Client: The target is a bacterial HTH arsR-type domain-containing protein: MPLDIDEIIKALSHPVRRDMLRWLKEPEKYFVEQDHPFEIGVCAGKFDQRTGLSQSTVSVHLATLQRAGLVTSRRVGQWNFFKRNEETIQAFLDQLGDEL

The starting nanobody, numbered sequentially, is: DVQLVESGGGLVQPGGSLRLSCAASGFTDDDVWMGWFRQAPGKEREFIGAIYTYSGYTYYAVSEKGRFTISRDNSKNTLYLQMNSLRPEDTAVYYCAATGPGILLLLKQGSADYWGQGTLVTVSS

This is the structural model for those sequences.
Amino acid sequence: MPLDIDEIIKALSHPVRRDMLRWLKEPEKYFVEQDHPFEIGVCAGKFDQRTGLSQSTVSVHLATLQRAGLVTSRRVGQWNFFKRNEETIQAFLDQLGDEL
Amino acid sequence: DVQLVESGGGLVQPGGSLRLSCAASGFTDDDVWMGWFRQAPGKEREFIGAIYTYSGYTYYAVSEKGRFTISRDNSKNTLYLQMNSLRPEDTAVYYCAATGPGILLLLKQGSADYWGQGTLVTVSS
């Protein structure tokens, strides 16, 4: 998937989305108890408690990150699990370092 | 260890403005929500809003949208509450509070780990 710098910058413009990416960097540190291993990602519902936001608002933020390629999701049963897309994040950082 | 000290309360006329400060010390990391509460005479403590210390993301209780602004000076580790268009109903003791785990729901429920002593705001002509 080609790198869309403008979409990534827009996705990173909101502090709560930057917070979500940070928390996903160390899921065992920031998220307590999950039935599935953190290897598959963090359940979307865990973000509601940390941010105080509604489920629908959290879903919009996670979708924004996903459209920018910054996170990937996996559905297991009725739950969605999110993890960082390290390849895309690293490519973005590398390109930004070359051009700025 | 962790200490929160409010200041800036006082007497103000209706329609006036006031800025409260909360000096914070003793925190060892940035996964903290800091927030403001108030308690009017004979009423339960009411959540106003909070800021996440790492990112500066702010959350406001629905009831206070538009008149109050929460901000933080990272260099001084000080939380602010700017209150505008004050009304007699805003008369209360205002508290600074914080939770060590970065879970805003806990703070919203009044389950904060740390509380300041409070500062009195009186809105009266």
């Amino acid at each position: 998937m080609p790198l869309d710098i403008d979409e990534i910058i827009k996705a990173l413009s909101h502090p709560v989305r930057r917070d979500m990416l940070r928390w996903l960097k160390e899921p065992e540190k920031y998220f307590v108890e999950q039935d599935h291993p953190f290897e598959i990602g963090v359940c979307a519902g865990k973000f509601d408690q940390r941010t105080g936001l509604s489920q629908s608002t959290v879903s919009v933020h996670l979708a924004t990150l996903q459209r920018a390629g910054l996170v990937t999701s996996r559905r297991v049963g009725q739950w969605n699990f999110f993890k960082r897309n390290e390849e895309t994040i690293q490519a973005f950082l590398d390109q930004l370092g070359d051009e700025l | 260890d962790v200490q929160l000290v409010e200041s800036g309360g006082g007497l103000v006329q209706p329609g006036g403005s006031l800025r409260l400060s909360c000096a914070a010390s003793g925190f060892t990391d940035d996964d903290v929500w800091m927030g403001w509460f108030r308690q009017a005479p004979g009423k339960e403590r009411e959540f106003i809003g909070a800021i996440y210390t790492y990112s500066g993301y702010t959350y406001y209780a629905v009831s206070e949208k538009g008149r109050f602004t929460i901000s933080r000076d990272n260099s001084k580790n000080t939380l602010y509450l700017q209150m505008n268009s004050l009304r007699p109903e805003d008369t209360a003791v205002y508290y600074c509070a914080a939770t060590g785990p970065g879970i805003l729901l806990l703070l919203k429920q009044g389950s904060a780990d740390y509380w300041g002593q409070g500062t009195l705001v009186t809105v009266s002509s």

Consultant: However plausible, the structures and binding effects here are computed predictions, not measurements.

Client: Does the binder hold the target less or more avidly with asparagine in place of Asp31, isoleucine in place of Tyr52 and methionine in place of Tyr59?

Consultant: Far less avidly, by prediction. In the parent, Asp31 forms a salt bridge with target Arg50, Tyr52 hydrogen-bonds to target Trp23, and Tyr59 rests on target Gly52 and Leu53. The mutant cannot be placed reliably, perhaps because a charge and two aromatic rings vanish together. The starting design remains the parent.

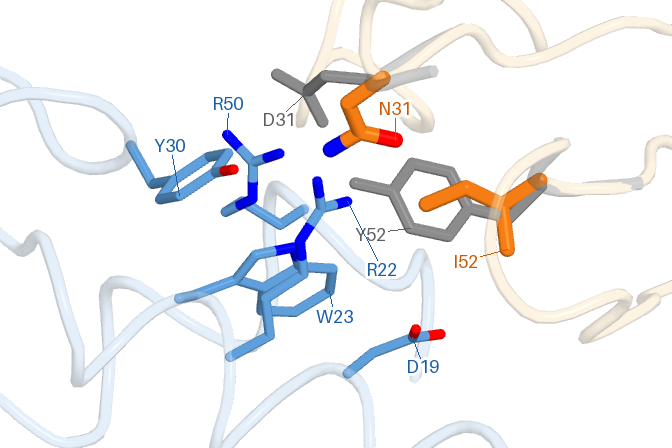
Isoleucine in place of Tyr52 and asparagine in place of Asp31, overlaid on the parent's pose, with old side chains gray, new ones orange and target residues, including Trp23 and Arg50, blue. Each close-up shows one of several predicted models, with close polar atoms joined by dashes; a bond that most other predictions lack is treated as absent in the text.

Client: Does it bind better with leucine in place of Asp31, phenylalanine in place of Tyr57 and glutamate in place of Gly102?

Consultant: No, predicted binding is far worse, with no dependable pose. The parent's Tyr57 lies against target His14, Pro15 and Val16, and its Gly102 backbone hydrogen-bonds to target Arg50. Phenylalanine keeps the ring, but leucine cannot form Asp31's salt bridge, and glutamate may crowd the CDR3 loop.

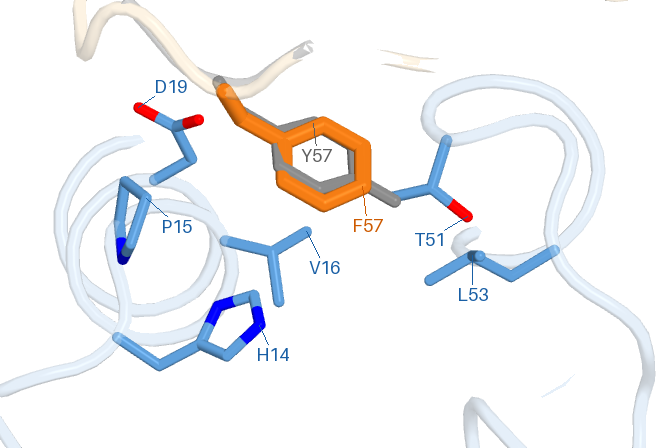
Phenylalanine in place of Tyr57, overlaid near target His14, Pro15 and Val16.

Client: Do tyrosine in place of Trp33, serine in place of Gly100 and glutamine in place of Leu104 enhance binding?

Consultant: Yes, they enhance predicted binding, and this mutant becomes the parent. Tyr33 keeps tryptophan's hydrogen bond to the target's Arg50 backbone, while position 100 makes no lasting contact either way. Gln104 still lies against target Thr51 and Gly52 but loses a backbone bond to target Gln49, which binder Ile103 also leaves. These contacts do not explain the gain.

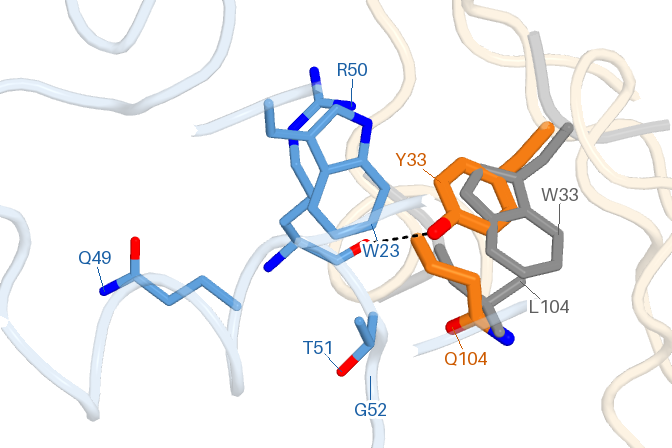
Glutamine in place of Leu104 and tyrosine in place of Trp33, near target Arg50, Thr51 and Gly52.

Client: Is binding less or more avid with aspartate in place of Pro101 and glycine in place of Leu105?

Consultant: Much less avid, as modelled, and no reliable pose emerges. Binder Pro101 has no stable target contact, whereas Leu105 holds target Gln49 through packing and a backbone hydrogen bond. Removing a rigid proline while adding a flexible glycine may loosen CDR3.

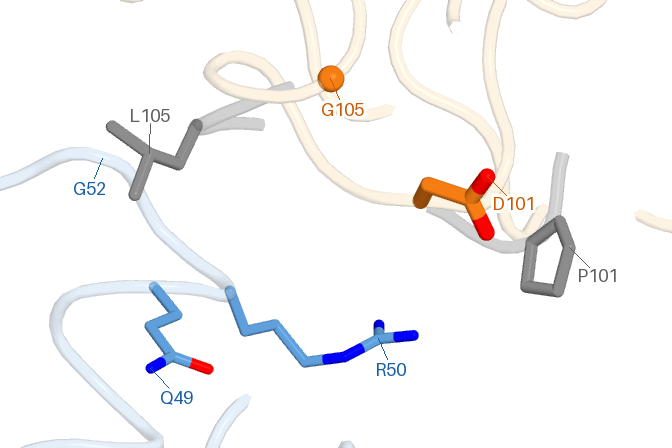
Glycine in place of Leu105 and aspartate in place of Pro101, overlaid near target Gln49, Arg50 and Gly52.

Client: Is binding better with serine in place of Tyr54, phenylalanine in place of Ser55 and aspartate in place of Gly102?

Consultant: No, it is expected to be far worse. In the parent's CDR2, Tyr54 leans on target Arg22 and Ser55 hydrogen-bonds to target Asp19. The mutant's placement is uncertain, but exchanging large and small side chains could spoil the fit against this helix, and Asp102 could disturb the backbone bond to target Arg50.

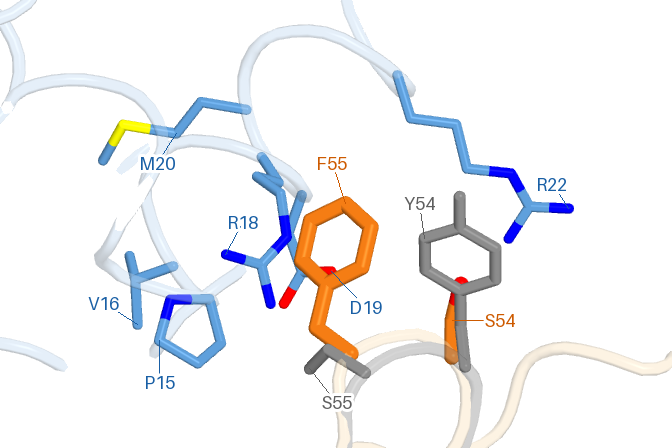
Phenylalanine in place of Ser55 and serine in place of Tyr54, overlaid near target Asp19 and Arg22.

Client: Do leucine in place of Asp31, glutamine in place of Tyr52 and tyrosine in place of Gly102 enhance binding?

Consultant: No, they sharply reduce computed binding, leaving no trustworthy pose. Leucine removes the charge facing target Arg50, glutamine lacks the ring that covers target Asp19 and Trp23, and tyrosine adds bulk where the binder's backbone meets that arginine. Any of these could be responsible.

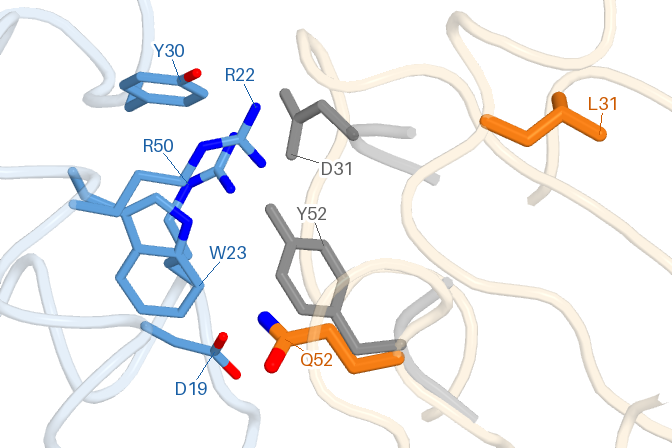
Glutamine in place of Tyr52 and leucine in place of Asp31, overlaid near target Asp19, Trp23 and Arg50.

Client: Does a mutant with tyrosine in place of Asp31 and phenylalanine in place of Tyr52 bind less or more avidly?

Consultant: Far less avidly, the prediction says, and its position is unresolved. Phenylalanine lacks the hydroxyl that bonds to target Trp23, and tyrosine puts a large neutral ring where aspartate fits beside target Tyr30 and Arg50. Aromatic bulk alone seems a poor substitute for these polar contacts.

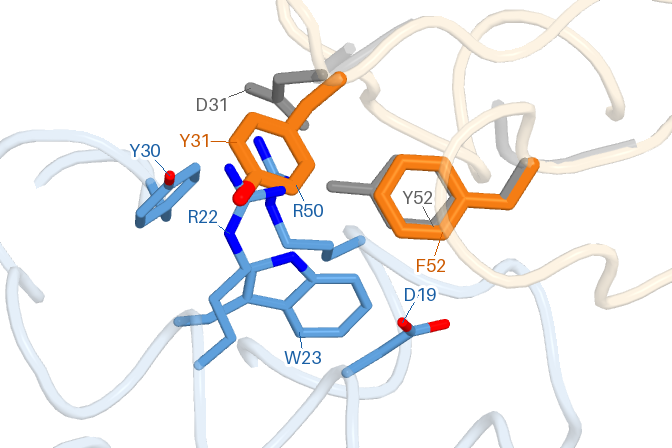
Tyrosine in place of Asp31 and phenylalanine in place of Tyr52, overlaid near target Trp23, Tyr30 and Arg50.

Client: Does it bind better with valine in place of Thr53, tryptophan in place of Tyr54 and isoleucine in place of Leu105?

Consultant: Yes, better by prediction, so all three carry forward. Where tyrosine meets only target Arg22, the broader Trp54 also covers target Arg18 and Asp19. Ile105 gives up the backbone bond to target Gln49 but nestles against both that residue and target Gly52. Position 53 still has no steady partner. Wider packing may help, though no mutation can be credited alone.

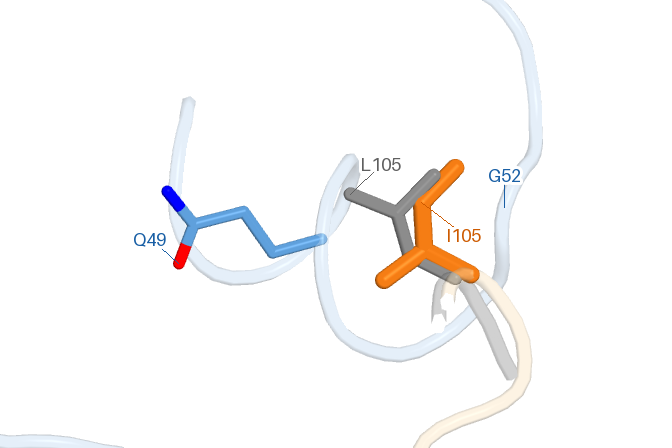
Isoleucine in place of Leu105, beside target Gln49 and Gly52.

Client: Do glutamate in place of Asp29 and glutamine in place of Tyr57 enhance binding?

Consultant: No, they greatly reduce modelled binding. The longer Glu29 makes a salt bridge with target Lys29, which aspartate only grazes. Gln57 stays against target Pro15 and Val16 but loses target His14. A flexible amide probably covers that largely nonpolar patch less well than a ring, at a cost the new bridge does not repay.

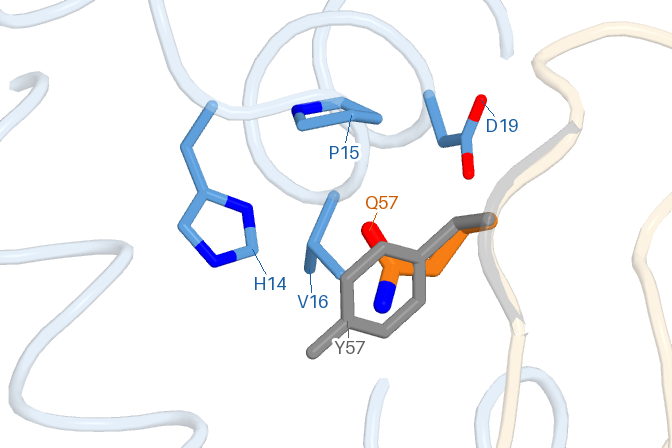
Glutamine in place of Tyr57, beside target His14, Pro15 and Val16.

Client: Is binding less or more avid with histidine in place of Tyr33 and valine in place of Tyr52?

Consultant: Far less avid, as computed, without a convincing pose. In this parent, Tyr33 only brushes target Trp23, Arg50 and Thr51, while Tyr52 both packs and hydrogen-bonds against that tryptophan. Short, nonpolar valine is therefore the likelier cause, though histidine may contribute.

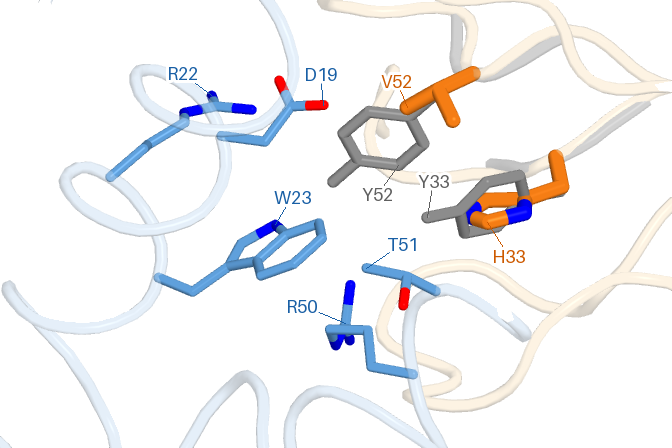
Valine in place of Tyr52 and histidine in place of Tyr33, overlaid near target Trp23, Arg50 and Thr51.

Client: Is binding better with tyrosine in place of Trp54 and aspartate in place of Ser111?

Consultant: Yes, predicted binding is better, making this the new parent. The restored Tyr54 touches only target Arg22, and position 111 has no persistent contact before or after. Elsewhere, binder Tyr33 and Tyr52 gain hydrogen bonds to target Arg50 and Arg22 respectively, and Ser55 meets target Pro15. The binder loses Tyr57's contact with target His14, Tyr59's with target Leu53 and Gly102's with target Arg50.

Tryptophan's wider coverage thus appears dispensable. Extra negative charge might suit this arginine-rich site, but the contacts do not settle the cause.

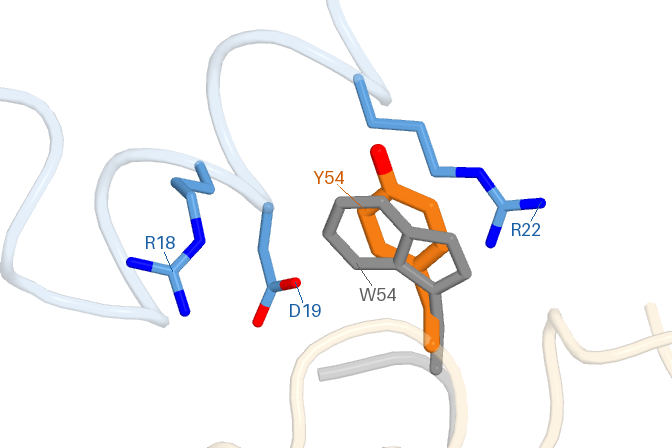
Tyrosine in place of Trp54, beside target Arg18, Asp19 and Arg22.

Client: Do isoleucine in place of Asp31, isoleucine in place of Tyr52 and leucine in place of Ile105 enhance binding?

Consultant: No, expected binding falls steeply, and the pose is unreliable. Binder Ile105 now sits against target Arg50 and Thr51, but leucine serves in earlier parents. Suspicion falls more on the new isoleucines, which can supply neither Asp31's salt bridge nor Tyr52's hydrogen bonds to target Arg22 and Trp23.

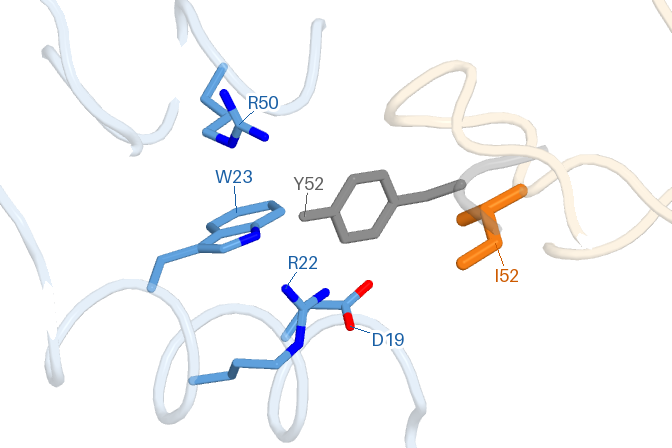
Isoleucine in place of Tyr52, near target Asp19, Arg22 and Trp23.

Client: Does it bind less or more avidly with arginine in place of Tyr54, valine in place of Ile103 and glycine in place of Gln104?

Consultant: Much less avidly, by prediction, with no settled placement. The parent's Ile103 and Gln104 now both bond to target Arg50 through their backbones, and Gln104 also touches target Val32 and hydrogen-bonds to the target's Tyr30 backbone. Glycine removes that side chain's reach, while Arg54 may repel target Arg22.

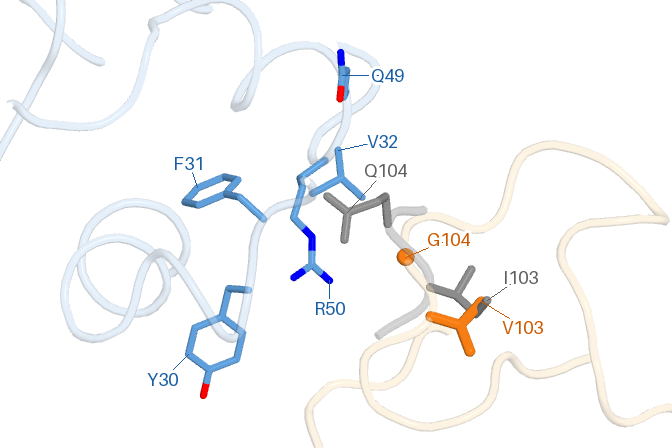
Glycine in place of Gln104 and valine in place of Ile103, overlaid near target Tyr30, Val32 and Arg50.

Client: Is binding better with glutamate in place of Asp31 and tyrosine in place of Ile103?

Consultant: No, it is modelled as far worse, and the pose is in doubt. Glutamate keeps the charge that pairs with target Arg50 but is longer, and tyrosine adds bulk where the binder's backbone meets the same arginine. Fit may matter here as well as charge.

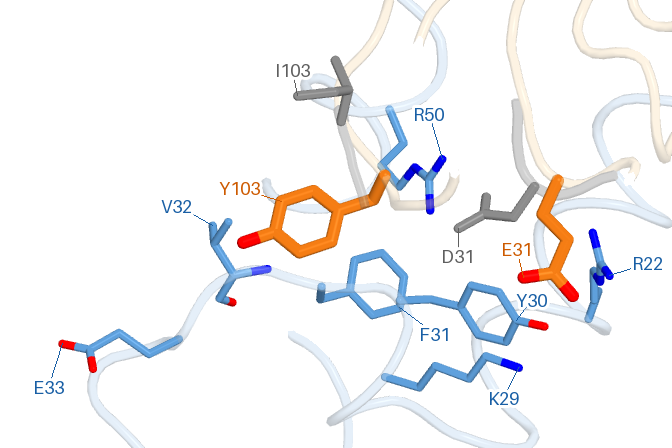
Glutamate in place of Asp31 and tyrosine in place of Ile103, overlaid near target Tyr30, Val32 and Arg50.

Client: Do phenylalanine in place of Asp29 and asparagine in place of Tyr52 enhance binding?

Consultant: No, they strongly reduce predicted binding and leave the pose uncertain. Binder Asp29 has no regular partner, which points toward position 52. Asparagine can hydrogen-bond but probably cannot span target Asp19, Arg22 and Trp23 as tyrosine does. Phenylalanine could also upset CDR1.

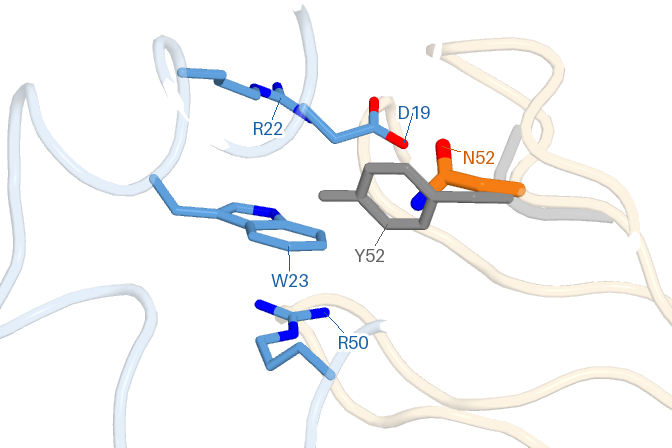
Asparagine in place of Tyr52, overlaid near target Asp19, Arg22 and Trp23.

Client: Is binding less or more avid with glutamine in place of Asp30, lysine in place of Tyr57 and histidine in place of Gln104?

Consultant: Far less avid, as computed, with no credible pose. Glutamine forfeits Asp30's salt bridge to target Arg22. Lysine brings charge where Tyr57 covers target Pro15, Val16 and Thr51 and bonds to that threonine's backbone. Histidine may miss Gln104's bond to target Tyr30. Their effects cannot be separated.

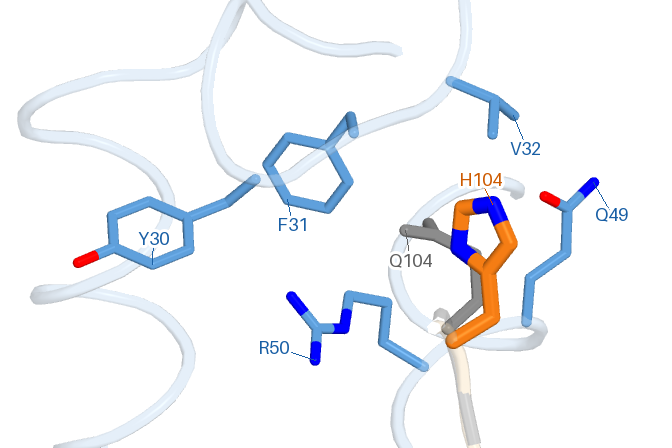
Histidine in place of Gln104, overlaid near target Tyr30, Val32 and Arg50.

Client: Which design is best overall?

Consultant: The current parent, predicted to bind far better than the start. It carries Tyr33, Val53, Ser100, Gln104, Ile105 and Asp111: DVQLVESGGGLVQPGGSLRLSCAASGFTDDDVYMGWFRQAPGKEREFIGAIYVYSGYTYYAVSEKGRFTISRDNSKNTLYLQMNSLRPEDTAVYYCAATSPGIQILLKQGDADYWGQGTLVTVSS

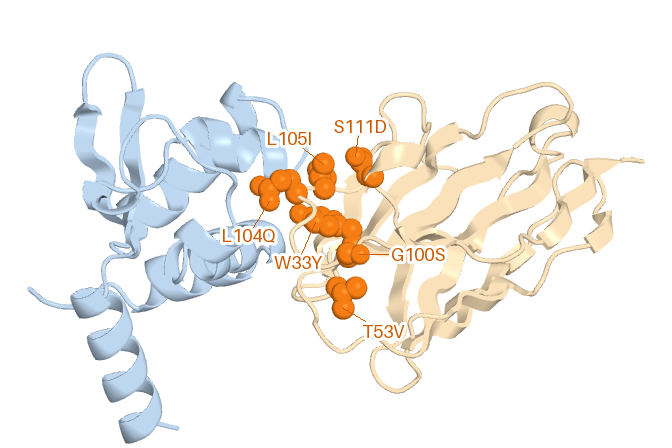
The final complex, with the target pale blue, the binder pale orange and side chains that differ from the start as orange spheres.

Client: What does this target want from a binder?

Consultant: The predictions favor aspartates at binder positions 30 and 31, paired with target Arg22 and Arg50. In CDR2 they favor rings that can also hydrogen-bond: Tyr52 against target Asp19, Arg22 and Trp23, and Tyr57 over target Pro15, Val16 and Thr51. Between them, an aromatic residue at 54 covers target Arg22, and the small Ser55 bonds to target Asp19. Around target Arg50, they favor hydrogen bonds from binder Tyr33 and the backbones of Ile103 and Gln104, with a branched nonpolar side chain at 105.

They disfavor replacing binder Asp31, Tyr52 or Tyr57, even conservatively, enlarging Gly102, putting glycine at 104 or 105, and adding positive charge at 54 or 57. Since every mutant combines mutations, each of these preferences remains an inference.